The starting design was a helical minibinder of 74 residues, modeled against a TlpA family protein disulfide reductase from Myxococcota.

Target sequence: MLASKYGWVARCAVGLALTICSCAGKAPAASYPSALLSKPVPAFKRPTLDGSTFDTGSARGKVMVVKFFAKYCEPCKKTLPKAEALHKDRSDIVFVGISEDESEVDAREVKDSYGLTFPIVHDRGNVLSGRFRVSDLPITFVVSADGNIKWVGGPDQSEDDLARAVQ

Starting binder sequence: GPKLEMAMDKLAELMAAKKKGNEEGVKIILEDVEDLAKKMSEEEKKQGRELAFKVLAQNPQYEKEIYDFMMILA

The binder sat with its first two helices against an arginine-rich patch. From helix 1, Glu13 formed a salt bridge with target Arg131, which also lay near binder Lys10. In the following loop, Asn22 hydrogen-bonded to the backbone of target Gly125. From helix 2, Glu24 paired with target Arg124 and Asp32 with target Arg46 and Arg131, while Ile28 and Ile29 rested against target Val127.

All structures and binding effects described here were computed, and none was tested by experiment. Each mutant was made from the best design so far, called the template, and replaced it only if predicted to bind better.

## Mutant 1: D32Q

Once D32Q was made, the predicted interaction with the target was severely undermined. Binder Asp32 had held its carboxylate against target Arg46 and Arg131. With the longer, neutral glutamine, the binder could not be placed reliably, probably because an amide cannot form those salt bridges.

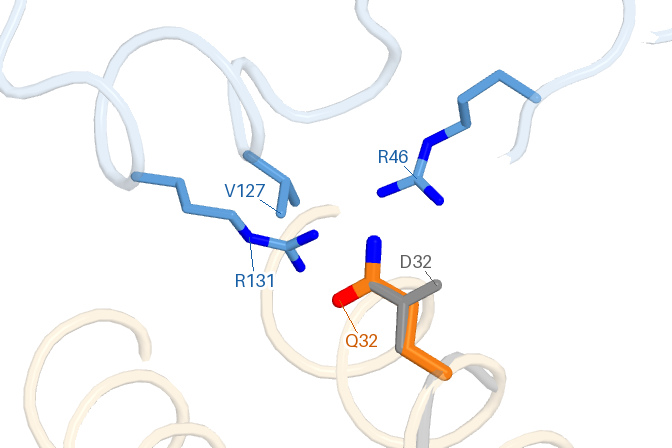
D32Q overlaid on the template's pose, with the old side chain gray, the new one orange, and target Arg46, Val127 and Arg131 blue. In every panel, a dashed line is a polar contact in that particular model; only those that persist from model to model count as bonds in the text.

## Mutant 2: E24L

The modeled grip of the E24L mutant on the target loosened sharply. Binder Glu24 had paired with target Arg124 and lain against Gly125. Leucine offered a hydrocarbon surface but no countercharge for the arginine, which may explain why no convincing complex emerged.

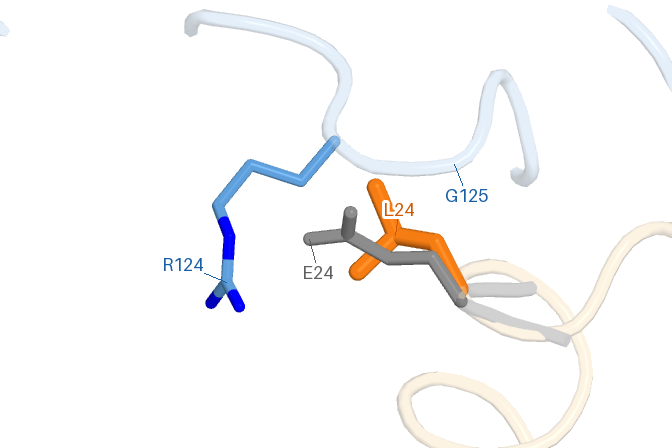
E24L overlaid on the template's pose, beside target Arg124 and Gly125.

## Mutant 3: E13A

Predicted binding under E13A was greatly impaired. Cutting binder Glu13 back to a methyl group removed its salt bridge to target Arg131 and left the binding geometry uncertain. Binder Asp32 also reached that arginine, but apparently could not compensate.

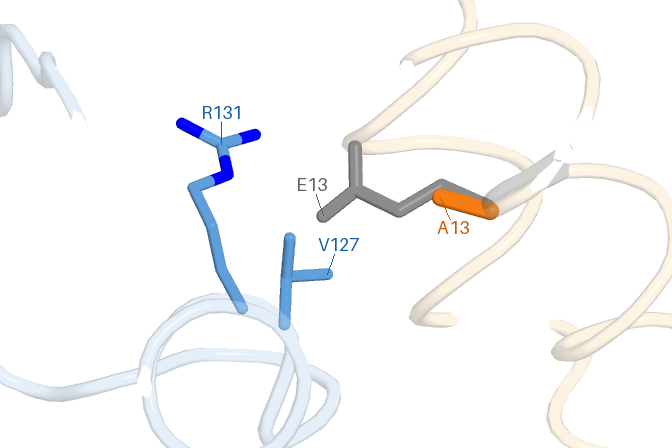
E13A superimposed on the template's pose, with target Val127 and Arg131.

## Mutant 4: G25Q

According to the prediction, G25Q made the binder much worse at holding the target. Gly25, in binder helix 2, had only grazed target Gly125 and Val127, yet the mutant had no dependable placement. Glycine's lack of a side chain may have allowed a close approach that glutamine obstructed.

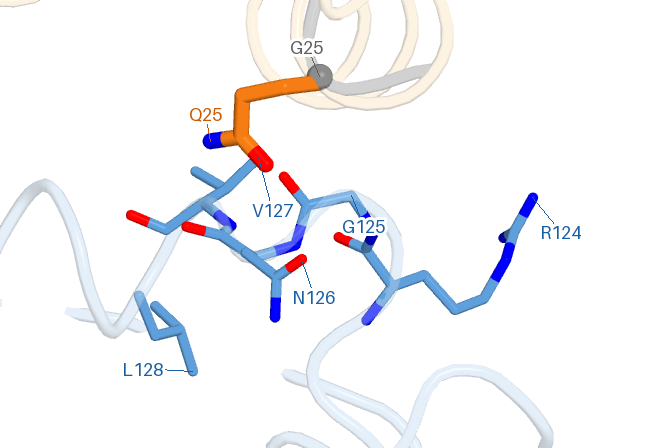
G25Q overlaid on the template's pose, facing the target segment from Arg124 to Leu128.

## Mutant 5: D32E

In the D32E mutant, computed recognition of the target was far poorer than in the template. Glutamate kept the charge that had paired binder Asp32 with target Arg46 and Arg131, but no trustworthy arrangement was found. Its extra methylene probably put the carboxylate out of position.

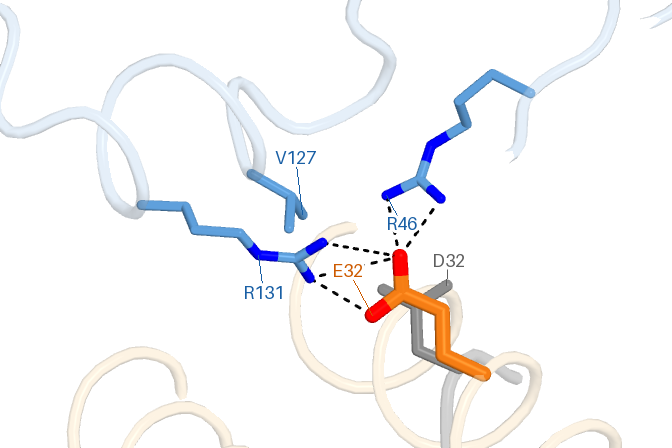
D32E with target Arg46, Val127 and Arg131.

## Mutant 6: D32N

Once D32N was made, the modeled interaction was badly weakened. Asparagine is nearly the shape of aspartate but cannot form salt bridges with target Arg46 and Arg131, and the binder's position became doubtful. Taken with D32E, this suggested that the site needed both the charge and the short reach.

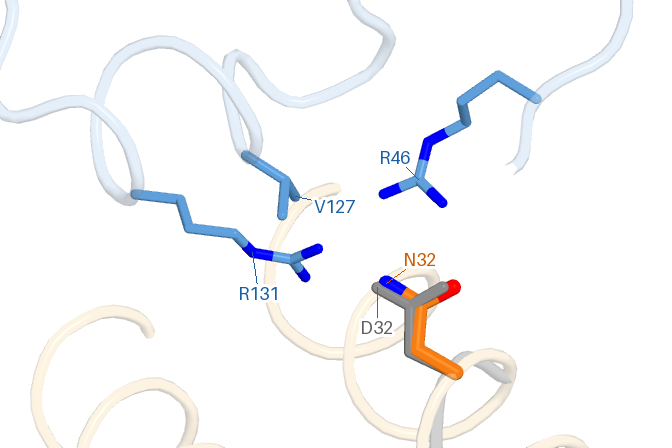
D32N superimposed on the template's pose, near target Arg46, Val127 and Arg131.

## Mutant 7: M6E

The predicted grip of the M6E mutant tightened. Met6, in binder helix 1, had made no lasting contact with the target, whereas Glu6 brushed Ala43 in a target loop. Binder Glu13 also now packed against target Arg131, its salt-bridge partner. The gain may have come from that closer fit, or from added negative charge near a positive patch. This mutant became the template.

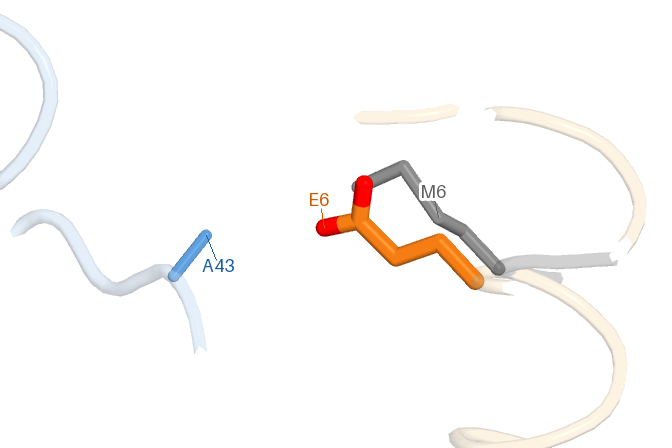
M6E beside target Ala43.

## Mutant 8: I28F

Under I28F, binding was predicted to be heavily impaired. Binder Ile28 had nestled against target Arg124 and Val127, but phenylalanine gave no well-defined complex. Both side chains are hydrophobic, so the likely difficulty was the size and shape of the ring.

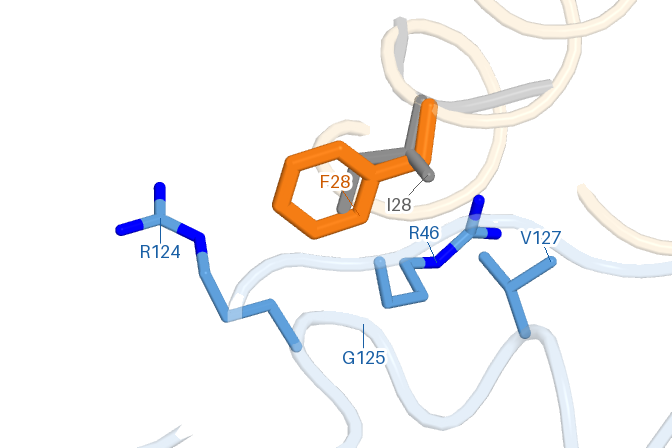
I28F overlaid on the template's pose, with target Arg46, Arg124, Gly125 and Val127.

## Mutant 9: E13W

According to the prediction, E13W left the binder far less able to hold the target. Binder Glu13 had supplied both packing and a salt bridge at target Arg131, and the mutant could not be positioned with any certainty. Tryptophan can stack on arginine, but here it seemed no substitute for an acid.

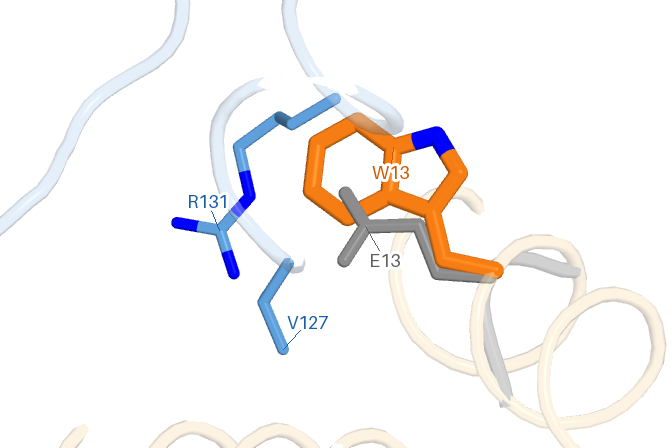
E13W superimposed on the template's pose, beside target Val127 and Arg131.

## Mutant 10: E24S

In the E24S mutant, modeled recognition was much poorer than in the template. Binder Glu24 had lain against target Arg124 and Gly125 while pairing with the arginine, and serine yielded no credible binding mode. A small polar residue thus fared as leucine had, pointing to a need for the carboxylate.

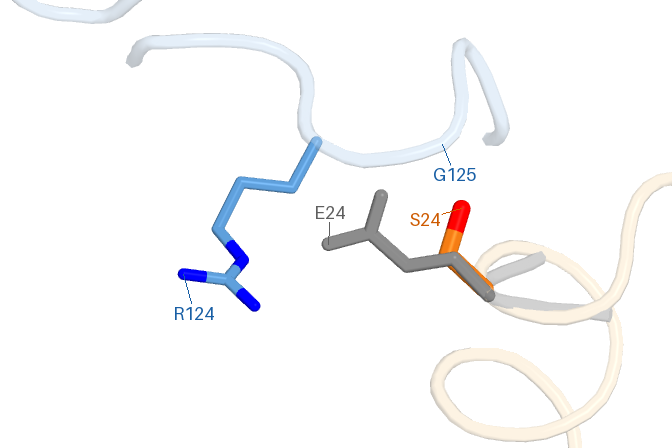
E24S overlaid on the template's pose, with target Arg124 and Gly125.

## Mutant 11: D32E

Once D32E was made in the template carrying M6E, the predicted interaction was severely undermined. The salt bridges from binder Asp32 to target Arg46 and Arg131 again gave way to an uncertain placement. The improved background apparently did not make up for the longer side chain.

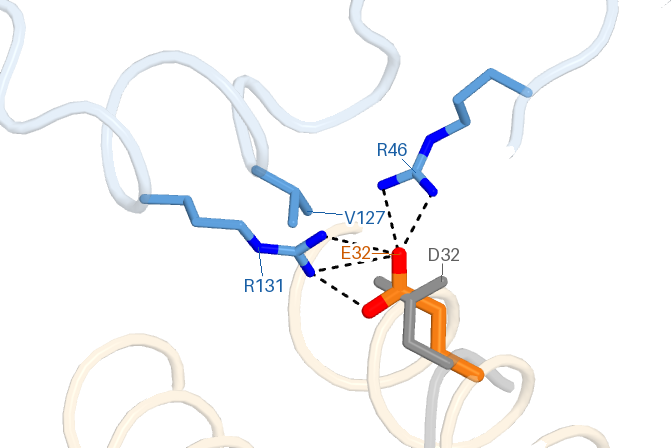
D32E in the M6E background, with target Arg46, Val127 and Arg131.

## Mutant 12: D32T

The computed grip of the D32T mutant loosened drastically, and no reliable complex was obtained. Threonine is short, like aspartate, but its neutral hydroxyl was presumably a poor partner for target Arg46 and Arg131.

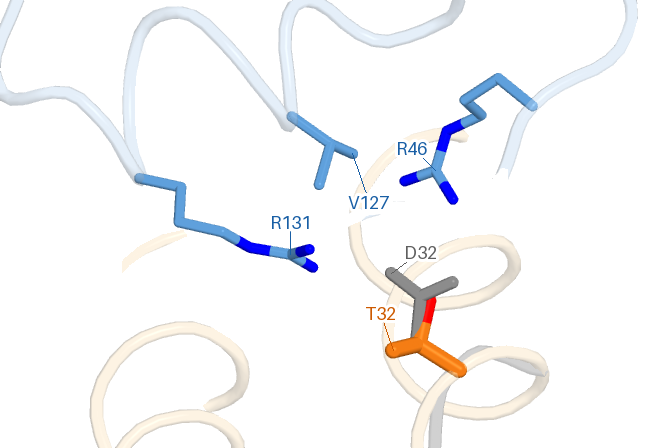
D32T superimposed on the template's pose, facing target Arg46, Val127 and Arg131.

## Mutant 13: N22L

Modeled binding under N22L was greatly impaired. Asn22, in the binder's loop, had hydrogen-bonded to the backbone of target Gly125, which a leucine side chain cannot do. The binder's orientation became unclear, suggesting that this bond helped to anchor the loop.

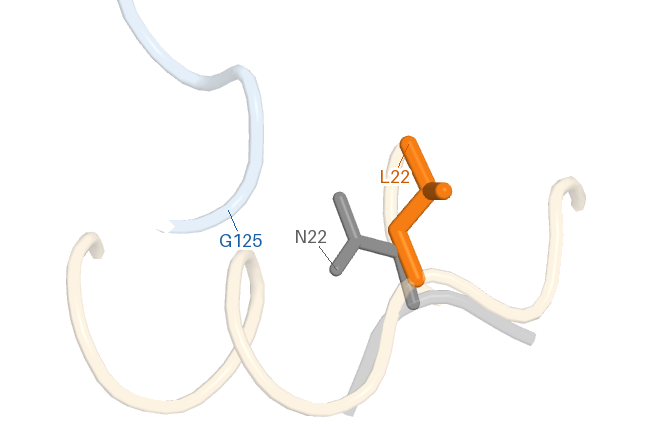
N22L beside target Gly125.

## Mutant 14: K10L

According to the prediction, K10L made the binder far better at holding the target. Lys10, in binder helix 1, had placed a positive charge close to target Arg131, whereas Leu10 only skimmed that residue. With so little new contact, relief of repulsion was the likeliest explanation. This mutant, carrying M6E/K10L, became the template.

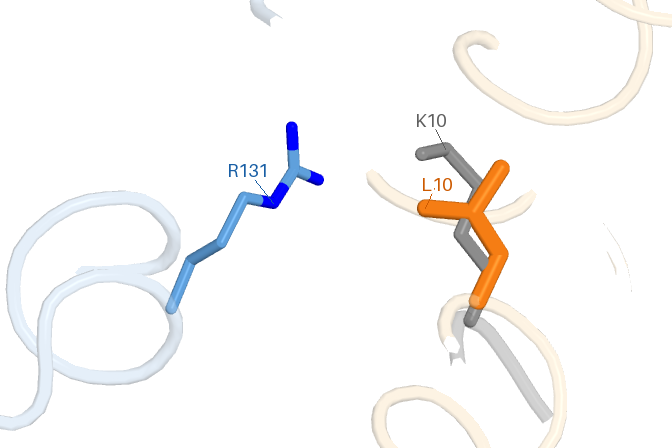
K10L beside target Arg131.

## Mutant 15: F53Y

In the F53Y mutant, predicted recognition was about equal to that of the template. Neither phenylalanine nor tyrosine at this site in binder helix 3 made persistent contact with the target, so the added hydroxyl presumably had nothing there to engage. The swap was not kept.

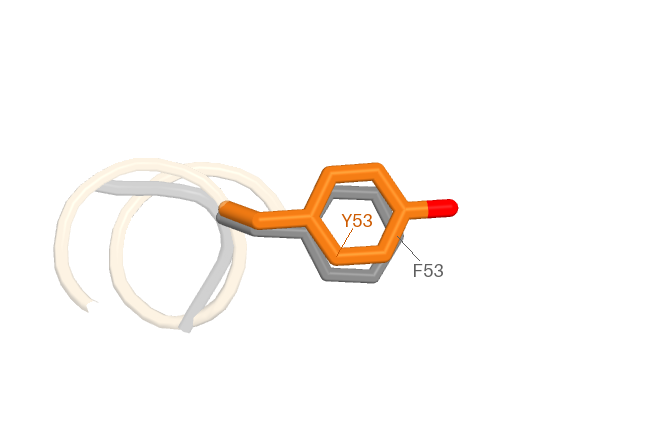
F53Y, with no target residue near enough to be drawn.

## Mutant 16: D32S

Once D32S was made, the computed interaction was badly undermined. Serine gave up the salt bridges of binder Asp32 to target Arg46 and Arg131, and the binder had no clear seat. Since serine adds no bulk, the missing charge was a more plausible cause than crowding.

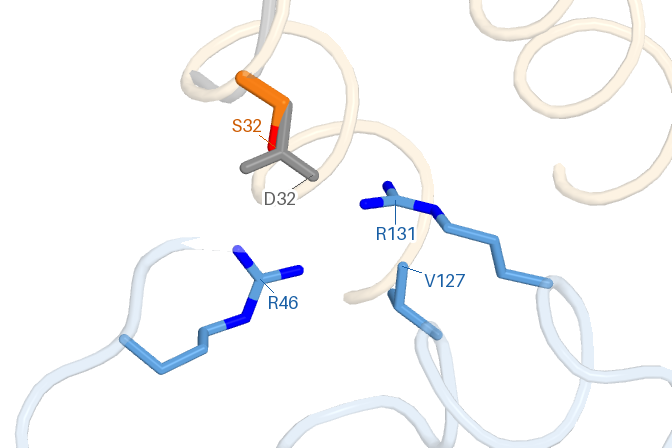
D32S overlaid on the template's pose, with target Arg46, Val127 and Arg131.

## Mutant 17: I28D

The predicted grip of the I28D mutant loosened greatly. Binder Ile28 had packed against target Arg124 and Val127, whereas Asp28 leaned on target Arg46 and formed a salt bridge with Arg124. Elsewhere, binder Asp35 gained a salt bridge to target Lys45, and binder Glu24 lost its packing against target Gly125. The new ion pairs probably could not repay the lost hydrophobic contact and the cost of stripping water from a carboxylate.

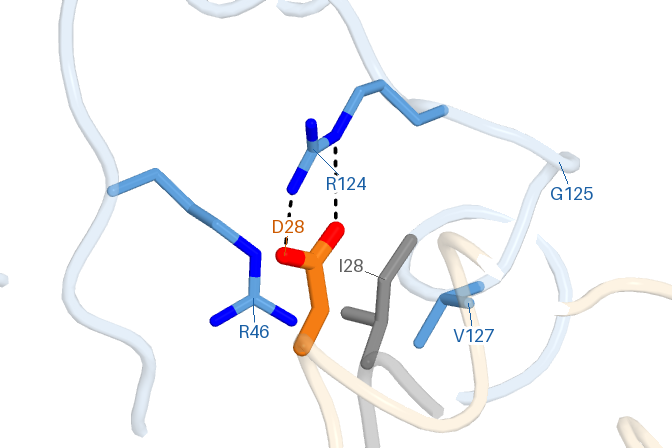
I28D with target Arg46, Arg124, Gly125 and Val127.

## The resulting design

The best design was M6E/K10L, which was predicted to bind far better than the starting design and had a confidently modeled interface.

Final binder sequence: GPKLEEAMDLLAELMAAKKKGNEEGVKIILEDVEDLAKKMSEEEKKQGRELAFKVLAQNPQYEKEIYDFMMILA

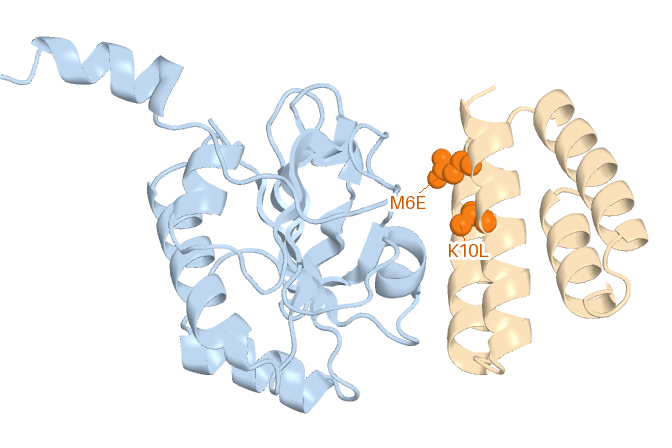
The final complex, with the target pale blue, the binder pale orange and the M6E/K10L side chains as orange spheres.

The predictions favored a binder that met the target's arginines with well-placed acids: Glu13 for target Arg131, Glu24 for target Arg124, and Asp32 for target Arg46 and Arg131. At binder position 32, neither a longer acid nor any neutral residue tried would serve. The binder's Asn22 supplied a hydrogen bond to the target backbone, while its Ile28 and Ile29 covered target Val127, although position 29 was never varied.

At the binder's rim, the models preferred glutamate to methionine at position 6 and leucine to lysine at position 10. They argued against positive charge beside target Arg131, a large side chain at binder position 25, and a ring or an acid in place of Ile28. The favored course was to keep the central contacts intact and suit the surrounding charge to this positive patch.